# Side-chain requirements for a minibinder to lumazine synthase

The site considered here poses a problem of mixed chemistry. Aromatic and aliphatic side chains lie close to charged ones, so a binder has to cover nonpolar surface while accommodating the polar groups around it. The target is 6,7-dimethyl-8-ribityllumazine synthase from Gammaproteobacteria, an enzyme of riboflavin biosynthesis, and the binder is a helical protein of 63 residues.

Target sequence: MSKSSLPSSKDQRIAFIQASWHQDILQEGKDSFIEEMTKLGYSADQVDLYQLPGAFEIPLKCKTLAATGKYSLLIASGFVVDGGIYRHEFVAEAVISGLMNVQLQTQTPILSMVLTPKKYDGSTKDNEFFLNHFRIKGKEIAEACHSLLATANHQQML

Starting binder sequence: SDEEFNRVLKYLVLEALKLPEKEAAEFFRQLENILEEEGENGESDEVFYQKAFDALERKKAEN

This is the structural model for those sequences.
């Protein structure tokens, strides 16, 4: 049995960029994403993790990483809730708008896991809800990531 | 209004993304500080706009 001589989506690199607020919730999404990617046939070391102090830095980091040409796809993750920042729901919308702009300018796909619930009270029950929500989202984003990478690889082989 | 604030914040982000990386990063940290400060001081949208646009224009002038 000879080794495959053709490139595959398994040789592509992915950046996972996350903010620092509510690390327990964000970590659940990242772990779920990596676990699902592994089930889909990728290696965990195909994913580079980037940690940022806040949500506004996410689109800037995505722009910088896209410019390197190193990544086939970027994942942006954040949990933007009221923590003393004025108008936090519009902060999240501005971040997502920035991500779309970066994606269009750089032609590098960006999948978003940036969430801003209308209500978040920090209770154990709320935290458990959002931990589970991010776990589901991580799996969904991994499936979307694989679909995009597989489609791009298929087109290159035709 | 909410629509105006949303539009202004999106504009600020998109303009900052046109700056060189260092200046953009500095502006985003300033923007976060302005938003936190307004949360502590009894916010008005107009105070936020004035501070945020001044900060952006200073970064543009430095380049």
């Amino acid at each position: 049995m000879s080794k495959s001589s053709l490139p595959s989506s398994k040789d592509q690199r992915i950046a996972f960029i996350q903010a620092s607020w509510h690390q327990d919730i964000l970590q659940e999404g990242k772990d779920s994403f990596i676990e699902e990617m592994t089930k889909l046939g990728y290696s965990a070391d195909q994913v580079d993790l980037y940690q940022l102090p806040g949500a506004f830095e996410i689109p800037l980091k995505c722009k910088t990483l896209a410019a390197t040409g190193k990544y086939s796809l970027l994942i942006a993750s954040g949990f933007v809730v009221d923590g003393g920042i004025y108008r936090h729901e519009f902060v999240a919308e501005a971040v997502i708008s920035g991500l779309m702009n970066v994606q269009l300018q750089t032609q590098t796909p960006i999948l978003s896991m940036v969430l801003t619930p209308k209500k978040y009270d920090g209770s154990t029950k709320d935290n458990e809800f959002f931990l589970n929500h991010f776990r589901i989202k991580g799996k969904e984003i991994a499936e979307a990531c694989h679909s995009l990478l597989a489609t791009a690889n298929h087109q290159q082989m035709l | 209004s909410d629509e105006e604030f949303n539009r202004v914040l999106k504009y600020l982000v998109l303009e900052a993304l046109k700056l060189p990386e260092k200046e953009a990063a500095e502006f985003f940290r300033q923007l976060e500080n302005i938003l936190e400060e307004e949360g502590e001081n009894g916010e008005s949208d107009e105070v936020f706009y004035q501070k945020a646009f001044d900060a952006l224009e200073r970064k543009k002038a430095e380049n």

All structures and binding outcomes described here are computed rather than measured.

In the starting model, binder helix 1 runs along the target from Arg87 and Phe90 to Asn101. Helix 2 crosses the target's Thr64, Leu60, Phe56 and Tyr86, and helix 3 contributes Asp45, which meets the target's Tyr86 and Arg87. Each design is made from, and compared with, the best design so far, called the reference. Initially this is the starting binder. Substitutions always refer to binder residues.

## Helices 1 and 2 around target Phe56

Scoring Asp2→Ser with Leu31→Tyr suggests much poorer predicted binding to the target. Asp2, at the start of helix 1, forms a salt bridge with the target's Arg87 and rests against Phe90. Serine keeps the Phe90 contact but offers the arginine only a neutral hydrogen bond. In helix 2, Tyr31 touches the target's Phe56, as leucine does. The lost charge pair or the bulkier side chain could be responsible, and this design cannot separate them.

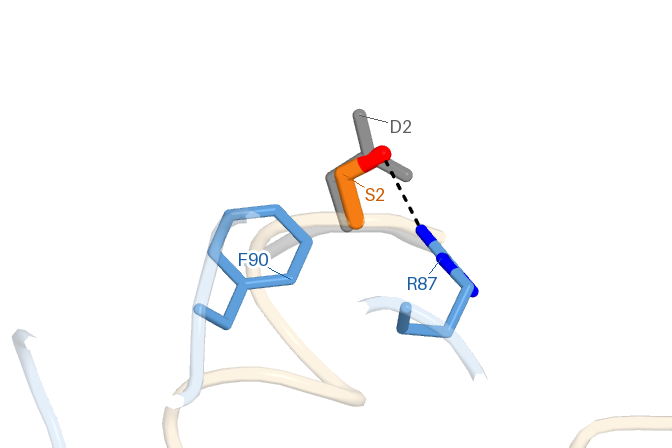
Asp2→Ser beside target Arg87 and Phe90, with the old side chain in gray, the new one in orange and target residues in blue. Only one of the repeated predictions is pictured each time, with dashes for its possible hydrogen bonds; only those that persist from model to model count as bonds in the text.

In terms of predicted binding, Leu9→Ile with Glu21→Asp makes the binder inferior to the reference. Leu9, in helix 1, sits among the target's Phe56, Phe90, Val91 and Ala94. Isoleucine branches closer to the backbone and misses Val91, which binder Leu35 now touches. In helix 2, Asp21 preserves the hydrogen bond to the target's Thr64 but lacks the additional packing of the longer glutamate. Either loss of reach may contribute.

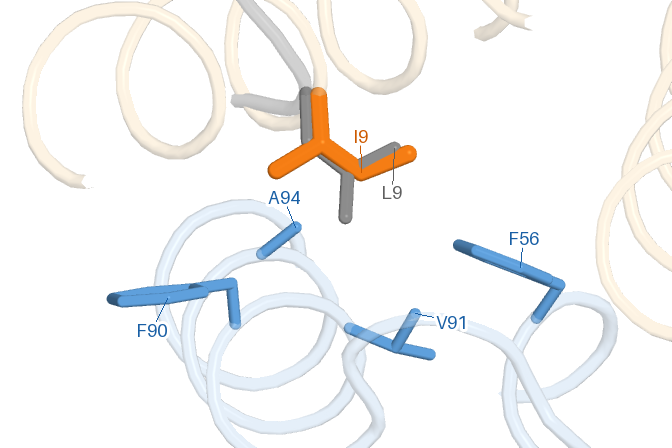
Leu9→Ile among target Phe56, Phe90, Val91 and Ala94.

Carrying Ala24→Tyr and Leu31→Ile, both in helix 2, the binder is predicted to bind far worse than the reference. Tyr24 retains alanine's contact with the target's Leu60 and adds a hydrogen bond to the backbone of Phe56, while Ile31 stays against the Phe56 residue. Other contacts appear, including a salt bridge from binder Glu38 to target Arg87. However, binder Leu9 separates from Phe56 and Ala94, and binder Phe28 from Leu60. The pair seems to disturb the nonpolar center more than the new contacts can offset.

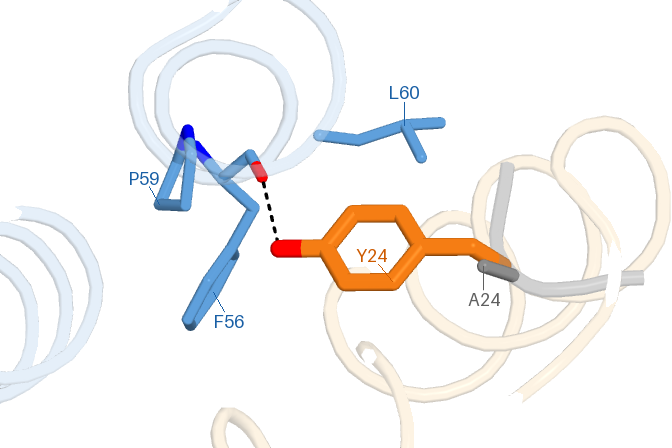
Ala24→Tyr near target Phe56, Pro59 and Leu60.

## The end of helix 2, the following loop and helix 3

The Glu38→Ala variant looks, in the model, like a better binder than the reference. Residue 38, late in helix 2, lies against the target's Tyr86 both before and after the substitution, so the contacts do not explain the gain. Alanine favors helical structure, and it may also spare the cost of partly shielding a carboxylate from water beside an aromatic ring. This design becomes the reference, and Ala38 is carried forward.

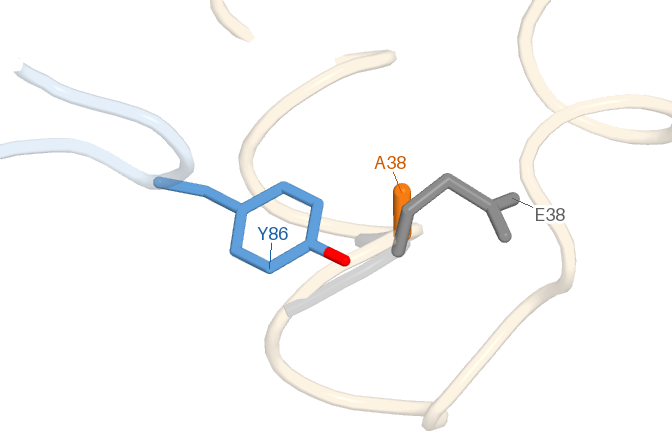
Glu38→Ala beside target Tyr86.

Ser44→Thr is expected to leave binding about as it is. Neither side chain, in the loop before helix 3, makes a lasting contact with the target, so the added methyl group has no evident partner. Elsewhere, binder Glu21 comes to touch target Leu60, without apparent benefit. The reference keeps Ser44.

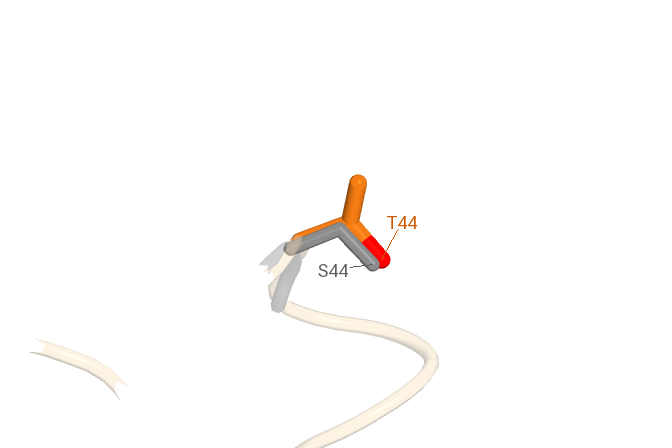
Ser44→Thr, with no target residue close enough to be drawn.

With Val47→Gln, predicted affinity for the target stays essentially level. This helix 3 position does not consistently reach the target with either residue, which probably explains why a polar amide can stand in for a nonpolar side chain. Val47 is retained.

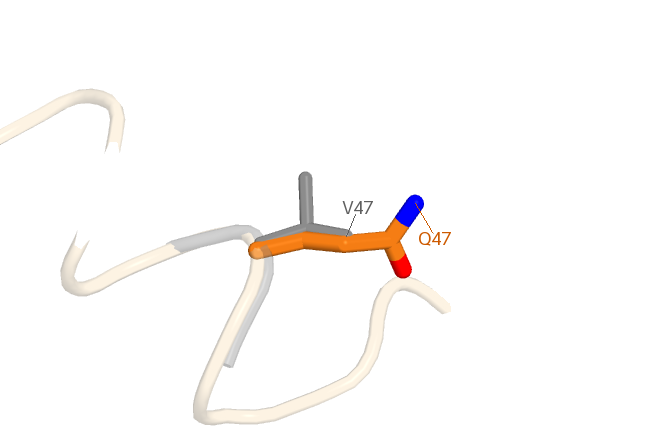
Val47→Gln, which has no target residue near enough to show.

## Helix 1 along target Arg87 to Ser97, with partners in helix 2

Scoring Lys10→Phe points to a large fall in predicted binding. Lys10 extends along the target's Glu93, Ala94 and Ser97, whereas phenylalanine touches only Ser97. Lysine combines a flexible hydrocarbon chain with a positive tip suited to the neighborhood of Glu93, and a rigid, uncharged ring apparently replaces neither feature. Greater hydrophobicity is of little use when the side chain cannot follow the surface.

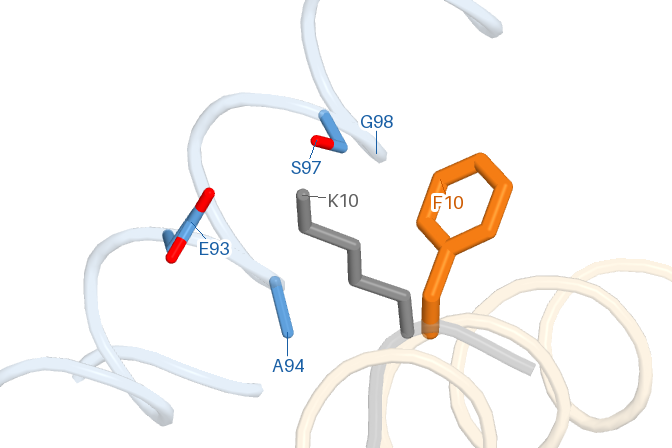
Lys10→Phe near target Glu93, Ala94, Ser97 and Gly98.

As a partner for the target, the binder with Leu9→Val and Lys10→Gln is predicted to be inferior to the reference. Valine keeps the target's Phe56 and Ala94 but falls short of Phe90 and Val91. Glutamine keeps Ala94 and Ser97 but gives up Glu93. The individual effects are unresolved, although the losses echo earlier ones: both replacements of Leu9 miss Val91, and both replacements of Lys10 miss Glu93.

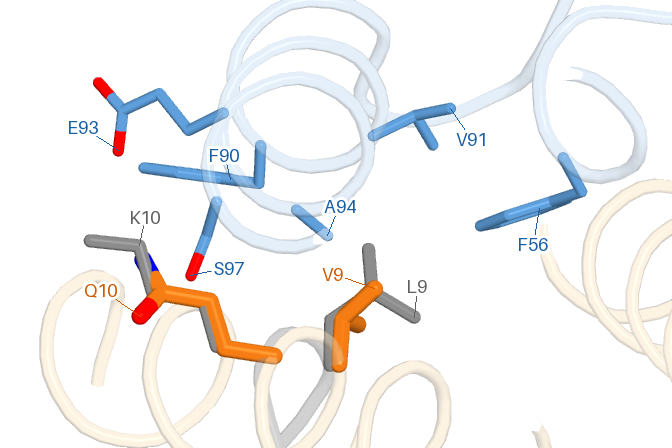
Leu9→Val and Lys10→Gln facing target Phe56, Phe90, Val91, Glu93, Ala94 and Ser97.

Carrying Asn6→Asp, the binder is modelled to bind much like the reference. Asn6 leans on the target's Phe90 and donates a hydrogen bond to Glu93. Aspartate is similar in shape and maintains the ring contact, but loses the hydrogen bond. That bond therefore seems to contribute little, perhaps because water can satisfy the same groups. Asn6 stays in the reference.

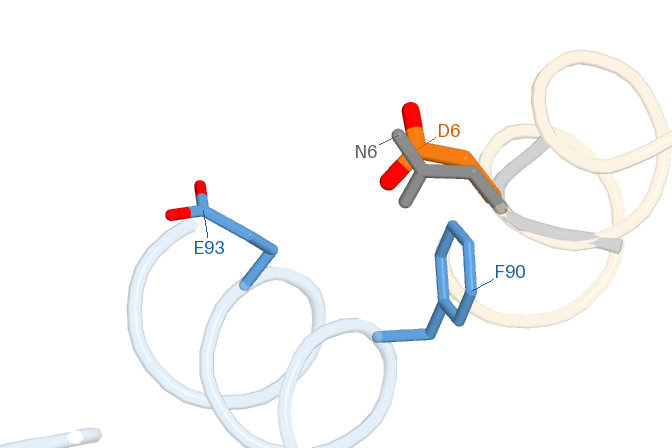
Asn6→Asp beside target Phe90 and Glu93.

The Asp2→Trp variant looks like a worse binder than the reference in the prediction. Tryptophan remains against the target's Phe90 but cannot form aspartate's salt bridge with Arg87. Binder Arg29 gains a contact with target Pro53 and a salt bridge with Glu57, evidently without making up the difference. Because this substitution is made alone, it supports the inference that position 2 benefits more from negative charge than from aromatic surface.

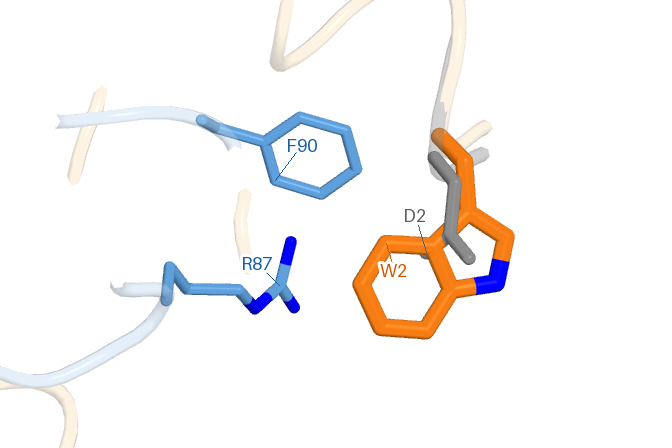
Asp2→Trp next to target Arg87 and Phe90.

Asp2→Phe together with Leu31→Tyr is expected to weaken binding greatly. Phe2 touches the target's Phe90 but again forfeits the Arg87 salt bridge. Tyr31 still meets target Phe56, while binder Leu9 loses both Phe56 and Ala94. Both designs containing Tyr31 show a larger decline than Asp2→Trp alone. This suggests that tyrosine adds a penalty, although the differing residues at position 2 leave that uncertain.

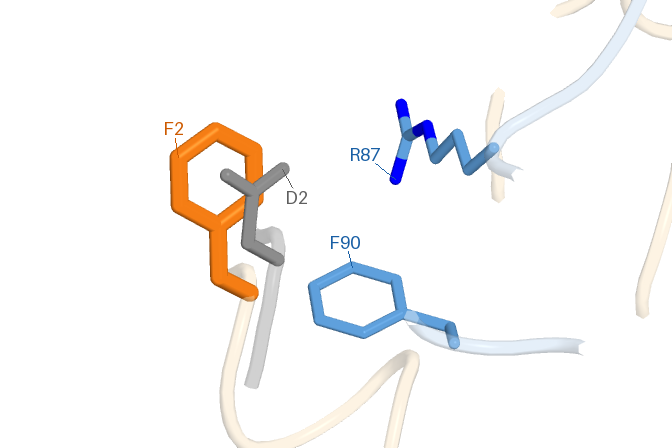
Asp2→Phe alongside target Arg87 and Phe90.

If Asn6→Gln and Phe28→Leu are made together, computed affinity will probably stay about the same. Gln6 lies against the target's Phe90 and Glu93 without asparagine's hydrogen bond. In helix 2, Leu28 covers target Phe56 and Leu60, as phenylalanine does, so an aromatic ring may be unnecessary there. Binder Arg29 also reaches target Pro53 and pairs with Glu57, and small opposing effects cannot be excluded. Neither substitution is carried forward.

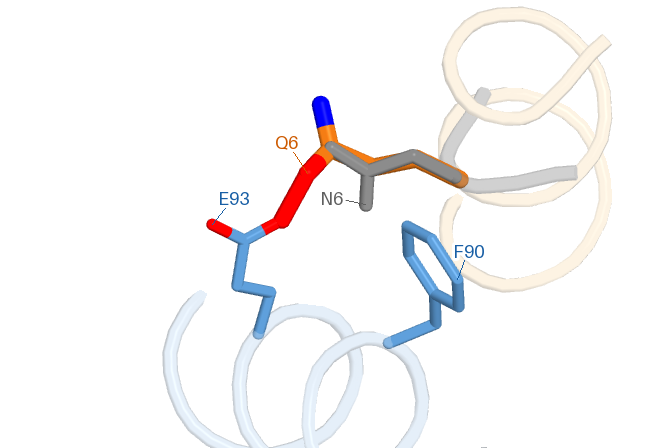
Asn6→Gln against target Phe90 and Glu93.

## The target surface from Phe56 to Thr64

Scoring Leu31→Glu indicates poorer predicted binding. Glutamate still touches the target's Phe56, and neighboring binder Glu32 gains a contact with target Ile85, so no lost contact accounts for the decline. A likely cause is the placement of a carboxylate against a nonpolar ring. Tyrosine and isoleucine also keep the Phe56 contact in designs that fare poorly, which suggests that both the shape and the nonpolar character of leucine matter.

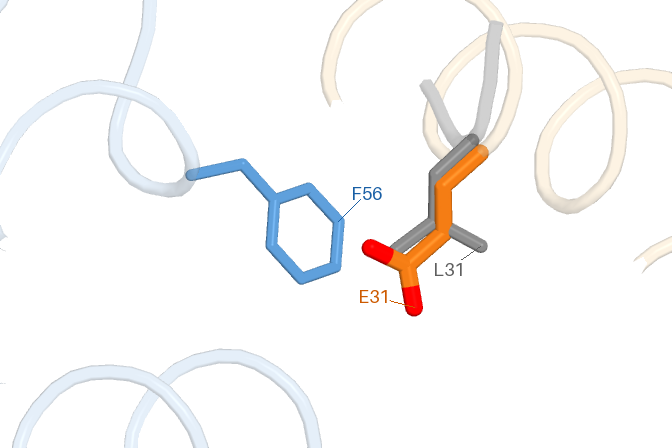
Leu31→Glu beside target Phe56.

For binding the target, Leu17→Trp with Glu21→Leu is predicted to make the binder far inferior to the reference. Leu17, in helix 1, normally nestles among the target's Pro59, Leu60 and Gly98, with a backbone hydrogen bond to Lys63, while Glu21 hydrogen-bonds to Thr64. The variant cannot be placed reliably on the target, so its contacts are unknown. Tryptophan may be too large for the space, and the leucine side chain cannot hydrogen-bond to threonine, but neither explanation is tested alone.

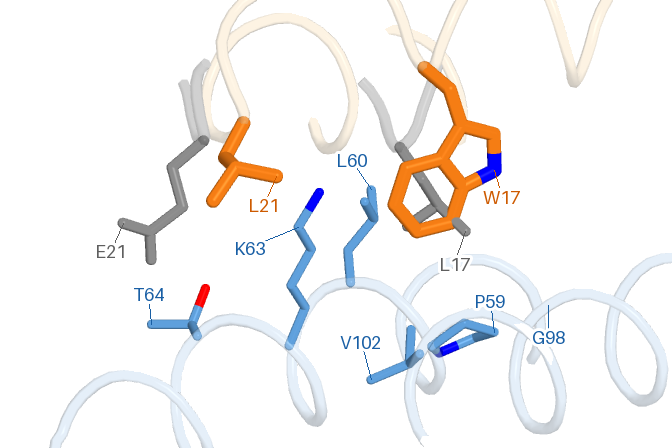
Leu17→Trp and Glu21→Leu with target Pro59, Leu60, Lys63, Thr64, Gly98 and Val102.

Carrying Ser1→Gly and Glu32→Trp, the binder is predicted to bind better than the reference. Residue 1 has no persistent target contact in either form. Glu32, in helix 2, touches the target's Phe56 but holds its negative charge close to that of Glu57. Tryptophan removes this like-charge pairing and spreads across target Trp21, Phe56 and Ile85. The contacts make Trp32 the likelier source of the gain, although no design isolates it. Both substitutions join Ala38 in the new reference.

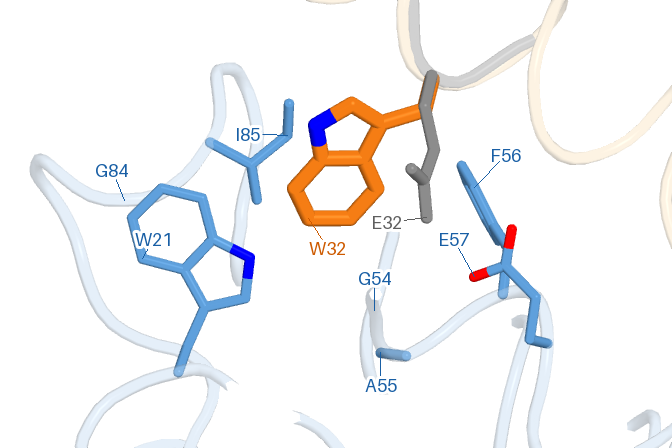
Glu32→Trp among target Trp21, Gly54, Ala55, Phe56, Glu57, Gly84 and Ile85.

## Contacts along target Phe90 to Asn101 and at Leu60

The Asn6→Phe, Ala24→Ile variant looks, by computation, like a far worse binder than the reference. Phe6 touches the target's Phe90 and Glu93 without asparagine's hydrogen bond, and Ile24 touches target Leu60, as alanine does. Binder Lys10 loses its contacts with Glu93 and Ala94, including a salt bridge to Glu93 present in the current reference. The missing bond at position 6 is an unlikely cause, since Asp6 and Gln6 also lack it. The ring may displace Lys10, one helical turn away, or isoleucine may crowd Leu60.

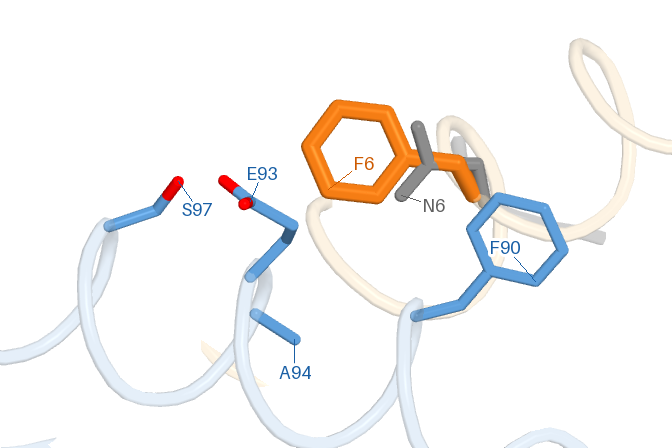
Asn6→Phe near target Phe90, Glu93, Ala94 and Ser97.

Leu14→Asn is expected to leave binding largely unchanged. Leu14, in helix 1, rests against the target's Asn101, whereas asparagine hydrogen-bonds to both Ser97 and Asn101. Binder Leu17 meanwhile loses a contact with target Val102. The polar interactions appear roughly to balance the lost packing, and the reference keeps Leu14.

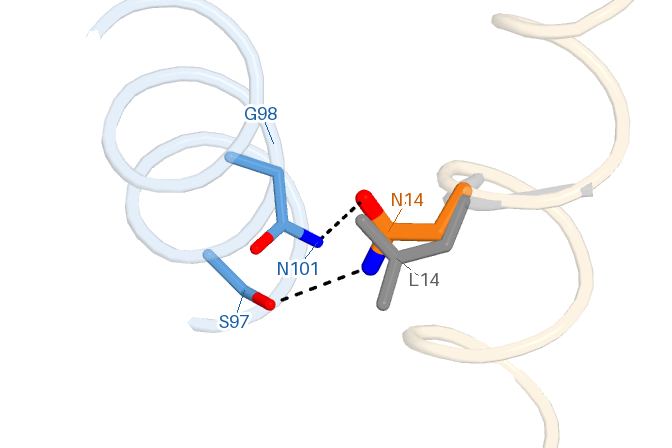
Leu14→Asn beside target Ser97, Gly98 and Asn101.

## The resulting interface

The best design overall combines Ser1→Gly, Glu32→Trp and Glu38→Ala. It is predicted to bind far better than the starting binder, and its interface is modelled with confidence.

Final binder sequence: GDEEFNRVLKYLVLEALKLPEKEAAEFFRQLWNILEEAGENGESDEVFYQKAFDALERKKAEN

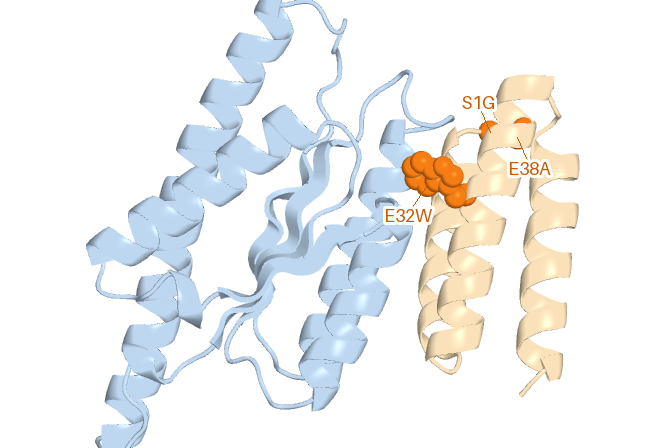
The whole final complex, with the target in pale blue, the binder in pale orange and the side chains that differ from the start as orange spheres.

The predictions favor a closely fitted nonpolar center around the target's Phe56 and Leu60, supplied by binder Leu9, Val13, Leu17, Ala24, Phe28, Leu31 and Leu35. Leucine appears preferable at positions 9, 17 and 31 and a small residue at 24, while 28 seems to accept phenylalanine or leucine. Much of this evidence comes from paired substitutions. The favored helix 2 also has tryptophan at 32, reaching target Trp21 and Ile85, and alanine at 38 against Tyr86.

Around this center, the predictions favor complementary polar groups: binder Asp2 for target Arg87, Lys10 for Glu93 and, less certainly, Glu21 for Thr64. Binder Phe5 against Phe90, and the salt bridges from Arg29 to Glu57 and Asp45 to Arg87, appear in the final model but are not tested by substitution. Position 6 tolerates the polar alternatives tried, 14 accepts leucine or asparagine, and 44 and 47 seem to matter little. The features to avoid, on these predictions, are aromatic rings in place of the charges at 2 and 10, added bulk at 17 or 24, and acidic side chains against the target's Phe56, Glu57 or Tyr86.